Biochemist: The target is a bacterial DUF2237 domain-containing protein: MDPRQERPERPERPERNVLGGELQPCGTDPMTGFHRDGSCRCGPEDIGLHAVCAVMTREFLDHQRAVGNDLETPRPEFGFPGLVPGDRWCVVALRWLQAHQAGAAAPVVLSCTSERALEFIPLEMLQQHRVDVPEDASSLEE

The starting nanobody, numbered sequentially, is: QVQLQESGGGLVQAGGSLRLSCAASGNTFSNKPMGWYRQAPGKEREFVAAILDDGFAGYADSVKGRFTISRDNAKNTVYLQMNSLKPEDTAVYYCASNSSGYWGQGTQVTVSS

Predicted complex (target, then binder):
Amino acid sequence: MDPRQERPERPERPERNVLGGELQPCGTDPMTGFHRDGSCRCGPEDIGLHAVCAVMTREFLDHQRAVGNDLETPRPEFGFPGLVPGDRWCVVALRWLQAHQAGAAAPVVLSCTSERALEFIPLEMLQQHRVDVPEDASSLEE
Amino acid sequence: QVQLQESGGGLVQAGGSLRLSCAASGNTFSNKPMGWYRQAPGKEREFVAAILDDGFAGYADSVKGRFTISRDNAKNTVYLQMNSLKPEDTAVYYCASNSSGYWGQGTQVTVSS
């Protein structure tokens, strides 16, 4: 084992979503997640807490570019594909909160958002921006 | 690719202050969230504070109002100003970045009464 390549610390149980359920995959096209496995699970190595499964919007992407966080230009050397509106991405929790305070929060998928997001973001705030379809979604059954 | 070096720990009396530093080297420092975590003996490592490249910061409830995280992107350095220190702040403090993927050696902070 390489001492500089810290093995992941293993919590006693799997990471849950912000609703207390099993954390669901966020997306694979583009392949997202701190571990690039489609999941917003953070684990002990994810210092930035890439916990929020967000749906990219023009407003969010523009805001992030304006504050110096360019999410659209690919960075292949870091495994970052560049994002477009509609992409699902595991966003750094503080970046999502920053955008929310500026009125530019991206929609979130709560079942795919890690409980670790709650370290910075109240659940009620995430709920205001959920895109999870309600169970009584008769308009979607057509 | 990013190497992190913590410093500034030491022994301090309750009510005192310390300023921790974390120098980053290697790839791009200015694009990445940086943070501080701490671990007391027999306890799990816990989040302390994090800061984005533009200075937007967040804090654990236990340190809000007492600790301030900051960064100097020109020097590739992140700081943790710790005021009003309490014995429960005694821990090894670790600087961290997503760019490194590693936990460093940390710096010991010991707060005595």

All structures and binding effects here are predictions from modelled interfaces, not measurements.

Tell me whether P33Q with D53Q improves affinity.

Structural biologist: Yes, predicted affinity improves, and both mutations are carried forward. In CDR1, proline 33 grazes the target's G48, while glutamine also brushes I47, V92 and L94. In CDR2, position 53 trades a salt bridge to the target's R95 for a hydrogen bond. The pose shifts, and binder N98 loses its hydrogen bonds to the target's backbone, so the gain has no clear single source.

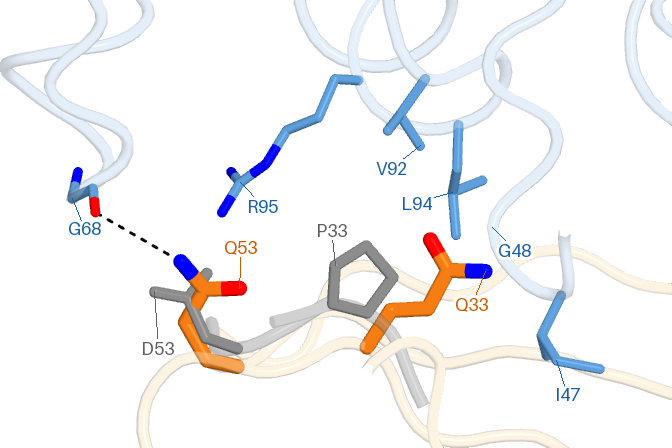
P33Q and D53Q near target I47, G48, V92, L94 and R95, with old side chains gray, new ones orange and target residues blue. Dashes in these pictures mark polar contacts in a single prediction; only those that persist from model to model count as bonds in the text.

Biochemist: With L52W, S97A, N98F and Y102N, would the binder hold on more firmly?

Structural biologist: No, far less firmly in the prediction, with no reliable pose. In the current lead, CDR2's L52 rests against target L94 and R95. In CDR3, S97 and N98 skim target I47, and Y102 lies against target D2. Tryptophan may crowd position 52, but any of these mutations could contribute.

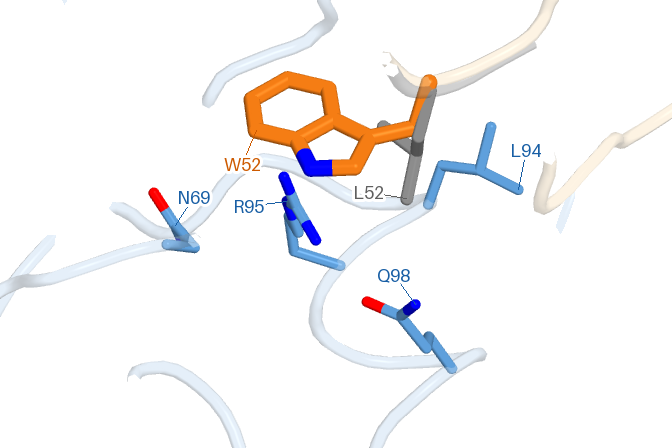
L52W, laid onto the earlier design's pose, near target L94, R95 and Q98.

Biochemist: Does L52I alone make a better binder?

Structural biologist: No, a worse one, as modelled. Isoleucine still meets the target's L94 and R95, so the contacts don't explain the loss. It is as hydrophobic as leucine but branches nearer the backbone, which suggests that shape matters here.

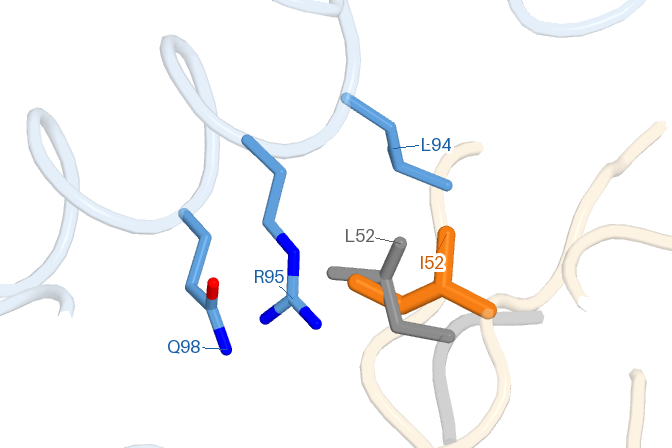
L52I beside target L94, R95 and Q98.

Biochemist: True or false: combining L52S, F56Q, G58R and Y102F changes binding very little.

Structural biologist: False; predicted binding deteriorates sharply, and the pose becomes uncertain. CDR2's F56 normally covers target L94, L97, Q98 and Q101, while G58 grazes L94 and F120. Polar replacements at 52 and 56 probably sacrifice hydrophobic packing, and arginine brings bulk and charge to a nonpolar patch, though the effects can't be separated.

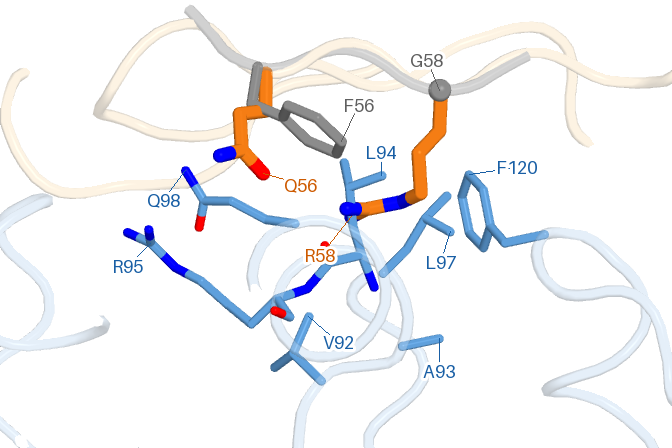
F56Q and G58R, laid onto the earlier design's pose, near target L94, L97, Q98 and F120.

Biochemist: Do I51S and D54Y improve affinity?

Structural biologist: No, computed affinity drops. Both lie in CDR2. Position 51 only brushes target L94 with either residue. D54, however, forms a salt bridge with target R95 and a hydrogen bond to Q98, whereas tyrosine merely grazes V67, and the pose shifts. Losing those polar contacts is the likelier cause.

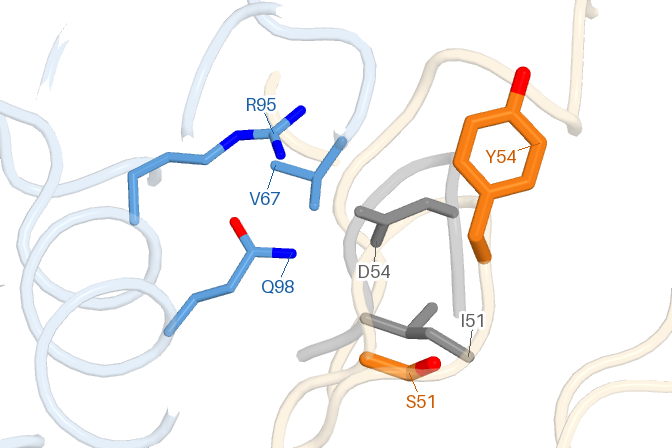
D54Y and I51S, with target V67, R95 and Q98.

Biochemist: Would Q53Y, G58V, S97V and N98Y give a firmer hold?

Structural biologist: No, a far weaker one is predicted, with no dependable placement. The mutations replace the glutamine bonded to target R95 and enlarge residues lying close to target L94, F120 and I47. Crowding is plausible, but I can't assign it to one position.

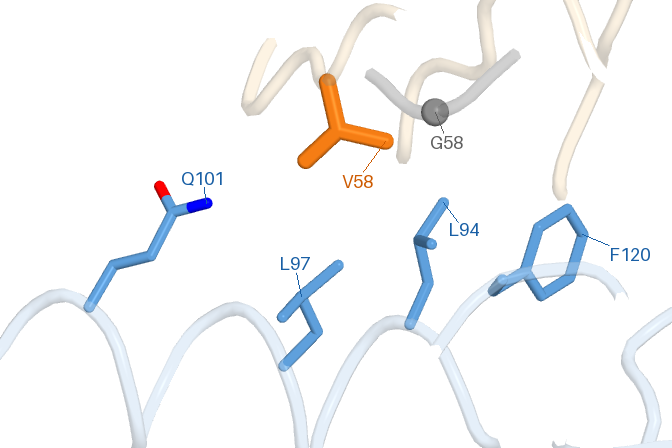
G58V near target L94, L97, Q101 and F120.

Biochemist: Do L52P and Y102S make it a better binder?

Structural biologist: No, a much worse one in the model, which finds no convincing pose. The leucine against target L94 and R95 is gone, as is the ring against D2. Proline also restricts the backbone and could distort CDR2, although serine may share the blame.

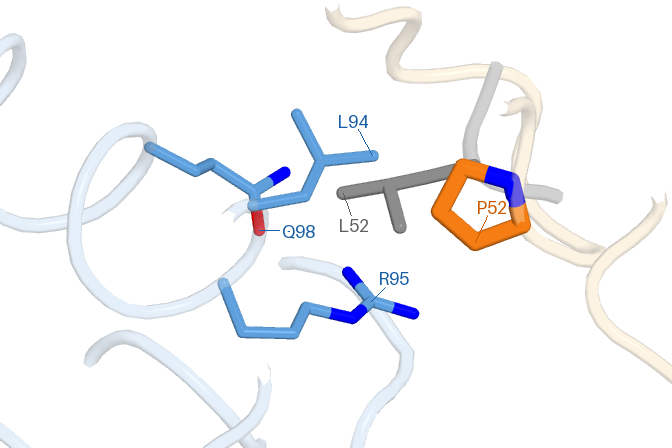
L52P near target L94, R95 and Q98.

Biochemist: True or false: D54I with Y102K leaves binding nearly unchanged.

Structural biologist: False; modelled binding deteriorates. Isoleucine settles against target V67 but cannot keep aspartate's bonds to R95 and Q98. Lysine 102 loses tyrosine's contact with target D2 and forms no lasting replacement, despite their opposite charges. Either loss could matter, but hydrophobic contact with V67 again seems poor compensation.

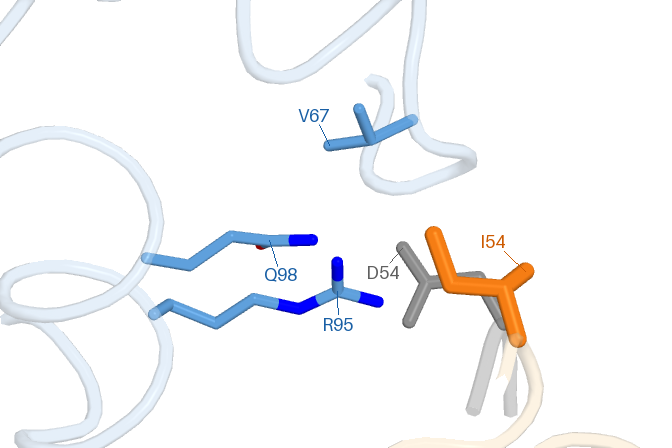
D54I among target V67, R95 and Q98.

Biochemist: Tell me whether N98T with S100Y improves affinity.

Structural biologist: No, predicted affinity is steady, so neither is kept. In CDR3, threonine packs against target I47 and G48, which asparagine only skims. Tyrosine 100 just reaches target E45, where serine has no stable contact. Extra contact with this target loop brings no evident gain.

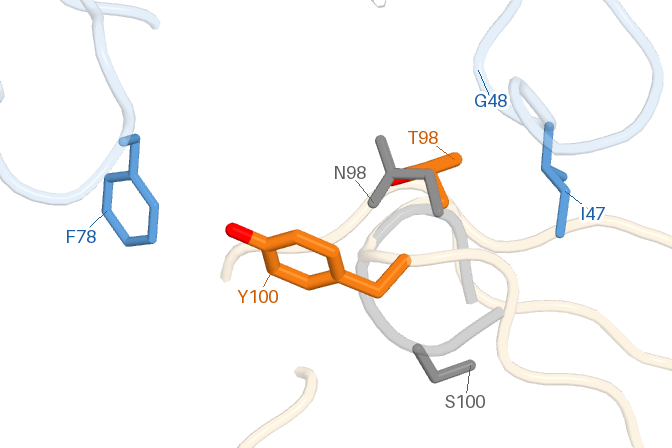
N98T and S100Y near target I47, G48 and F78.

Biochemist: With A50S, would the binder hold more firmly?

Structural biologist: Yes, more firmly in the prediction, and this variant becomes the current lead. Both alanine and serine at this CDR2 position sit against the target's F120. Serine adds a hydroxyl while staying small, but no new contact accounts for the improvement.

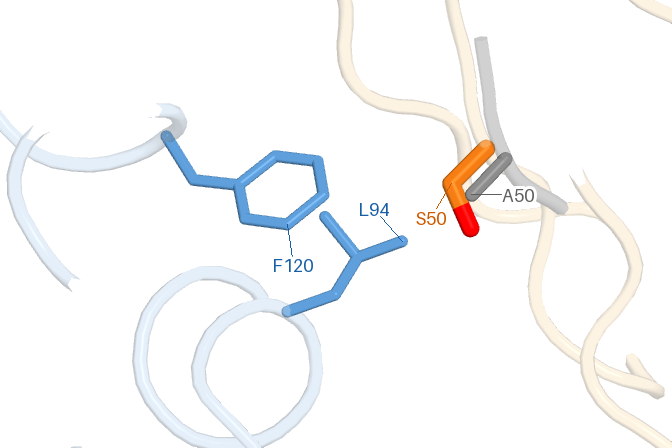
A50S beside target L94 and F120.

Biochemist: Does T28S make a better binder?

Structural biologist: No, it's computed to be about the same, and it isn't kept. Neither residue at this CDR1 position makes lasting contact with the target, so removing a methyl group probably goes unnoticed.

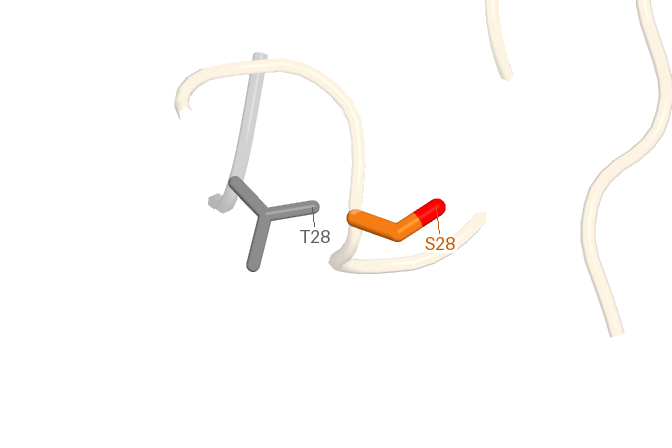
T28S, with no target residue close enough to be drawn.

Biochemist: True or false: D54S with G58Y has little effect on binding.

Structural biologist: False; predicted binding deteriorates greatly, leaving no trustworthy pose. In the current lead, D54 hydrogen-bonds to target Q98, which the shorter serine may not reach. Tyrosine puts a large ring where glycine lies close to target L94 and F120. Either could disrupt the fit.

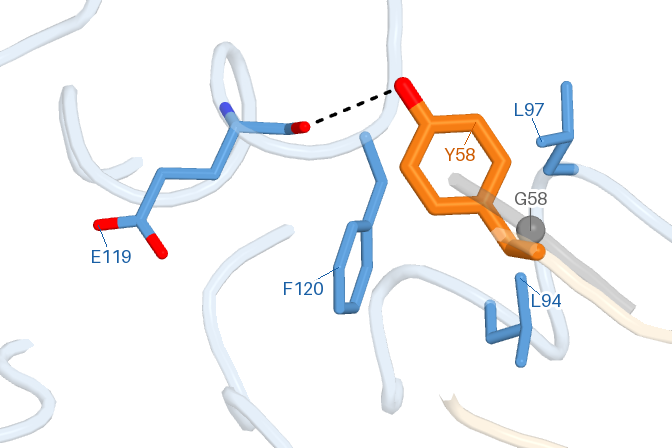
G58Y near target L94, L97, E119 and F120.

Biochemist: Do S50E, D54A, Y59D and Y102F improve affinity?

Structural biologist: No, computed affinity drops steeply, and the binder can't be placed reliably. Glutamate introduces charge where serine meets target F120, and alanine removes the side chain bonded to Q98. CDR2's Y59 brushes target E119, which could repel aspartate. Y102 has no stable contact in this lead, so I suspect the other mutations more.

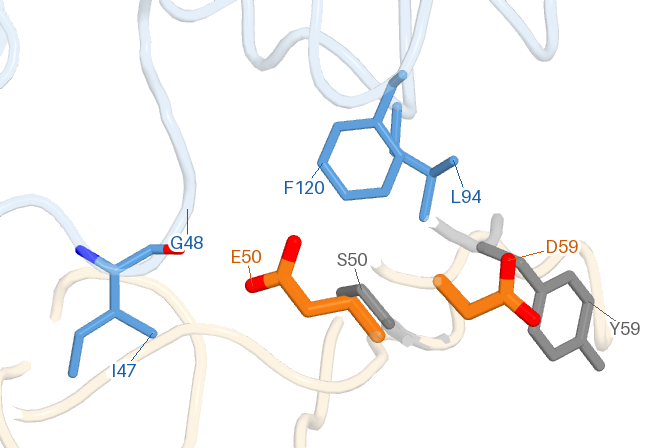
S50E and Y59D, with target I47, G48, L94 and F120.

Biochemist: Would Q53K tighten the hold?

Structural biologist: No, it is modelled to hold about as firmly as before, and the current lead stays. Glutamine's hydrogen bond to target R95 disappears, and lysine finds no steady partner. That bond therefore seems dispensable.

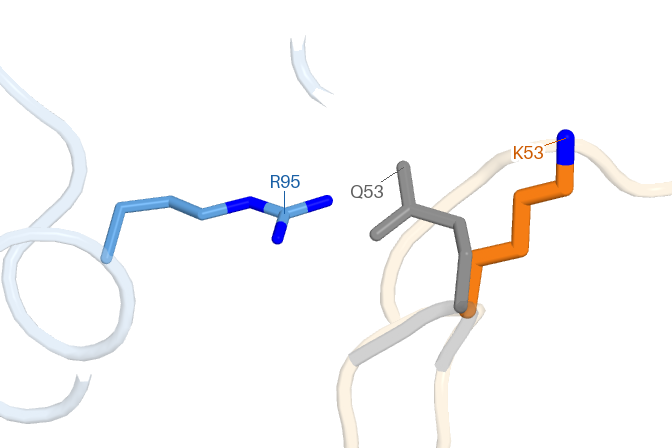
Q53K beside target R95.

Biochemist: Do F29I and N98T make a better binder?

Structural biologist: No, it's essentially no different in the prediction, so neither is retained. CDR1's position 29 has no sustained target contact either way. Threonine 98 sits more closely against target I47 than asparagine does, but binder A96 loses its packing there, perhaps cancelling any benefit.

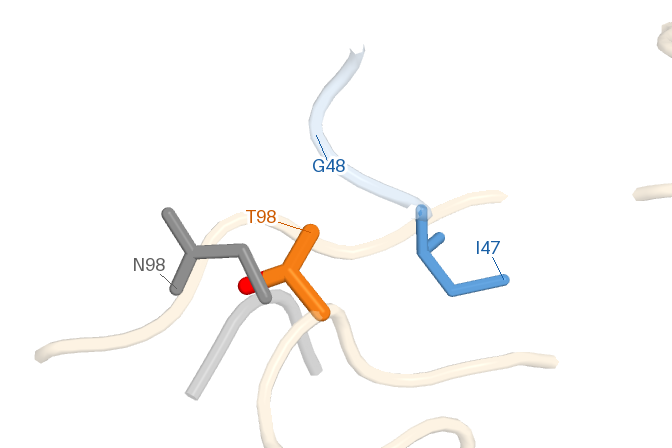
N98T beside target I47 and G48.

Biochemist: True or false: S50A, Q53P, D54E and N98S together change binding very little.

Structural biologist: False; predicted binding improves, and all are kept. Glutamate 54 retains the hydrogen bond to target Q98 and restores the salt bridge to R95, which aspartate no longer makes in the current lead. Proline 53 gives up glutamine's hydrogen bond and only grazes R95. Alanine 50 still meets target F120, serine 98 still skims I47 and G48, and framework Y37 stops packing against I47. Glutamate's longer reach is an appealing explanation, but no variant isolates it.

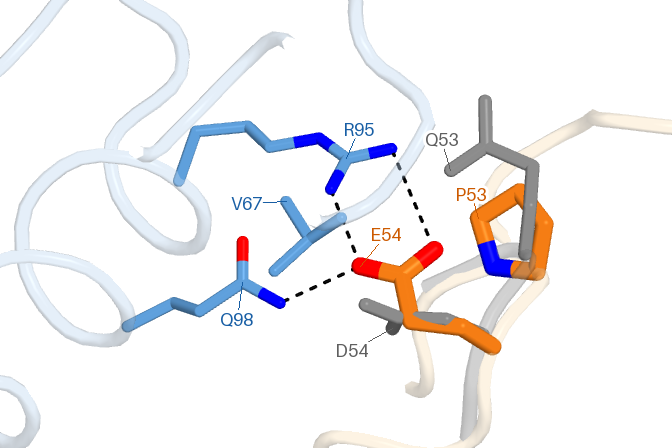
D54E and Q53P near target V67, R95 and Q98.

Biochemist: Which design comes out best overall?

Structural biologist: That one, which differs from the start by P33Q, D53P, D54E and N98S. It is predicted to bind far better than the starting nanobody, with a confidently modelled interface.

Its sequence is: QVQLQESGGGLVQAGGSLRLSCAASGNTFSNKQMGWYRQAPGKEREFVAAILPEGFAGYADSVKGRFTISRDNAKNTVYLQMNSLKPEDTAVYYCASSSSGYWGQGTQVTVSS

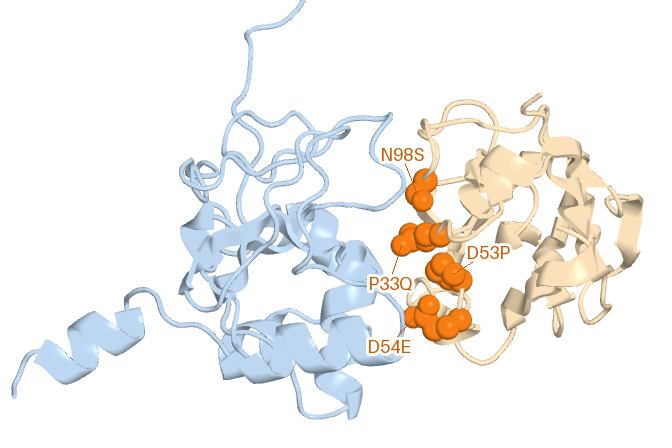
The whole final complex, target pale blue and binder pale orange, with side chains that differ from the start as orange spheres.

Biochemist: What does this target want from a binder?

Structural biologist: The predictions favor a CDR2 fitted to the target helix bearing L94, R95, L97, Q98 and Q101. That means leucine at binder position 52, where even isoleucine does worse, an aromatic F56 against the helix, and an acidic side chain at 54 to pair with R95 and Q98. Position 53 is more forgiving.

A small residue at binder 50, serine or alanine, suits target F120, while framework F47 covers E119 and F120. Binder A96 and framework W103 provide nonpolar packing for the target's I47, whose backbone hydrogen-bonds to Y37 in the final design. Modestly sized polar residues are tolerated at binder 98.

The predictions argue against replacing L52, removing the acid at 54, enlarging G58, or placing charge at 50 or a large ring at 98. Apart from L52I, though, those warnings rest on variants carrying several mutations at once.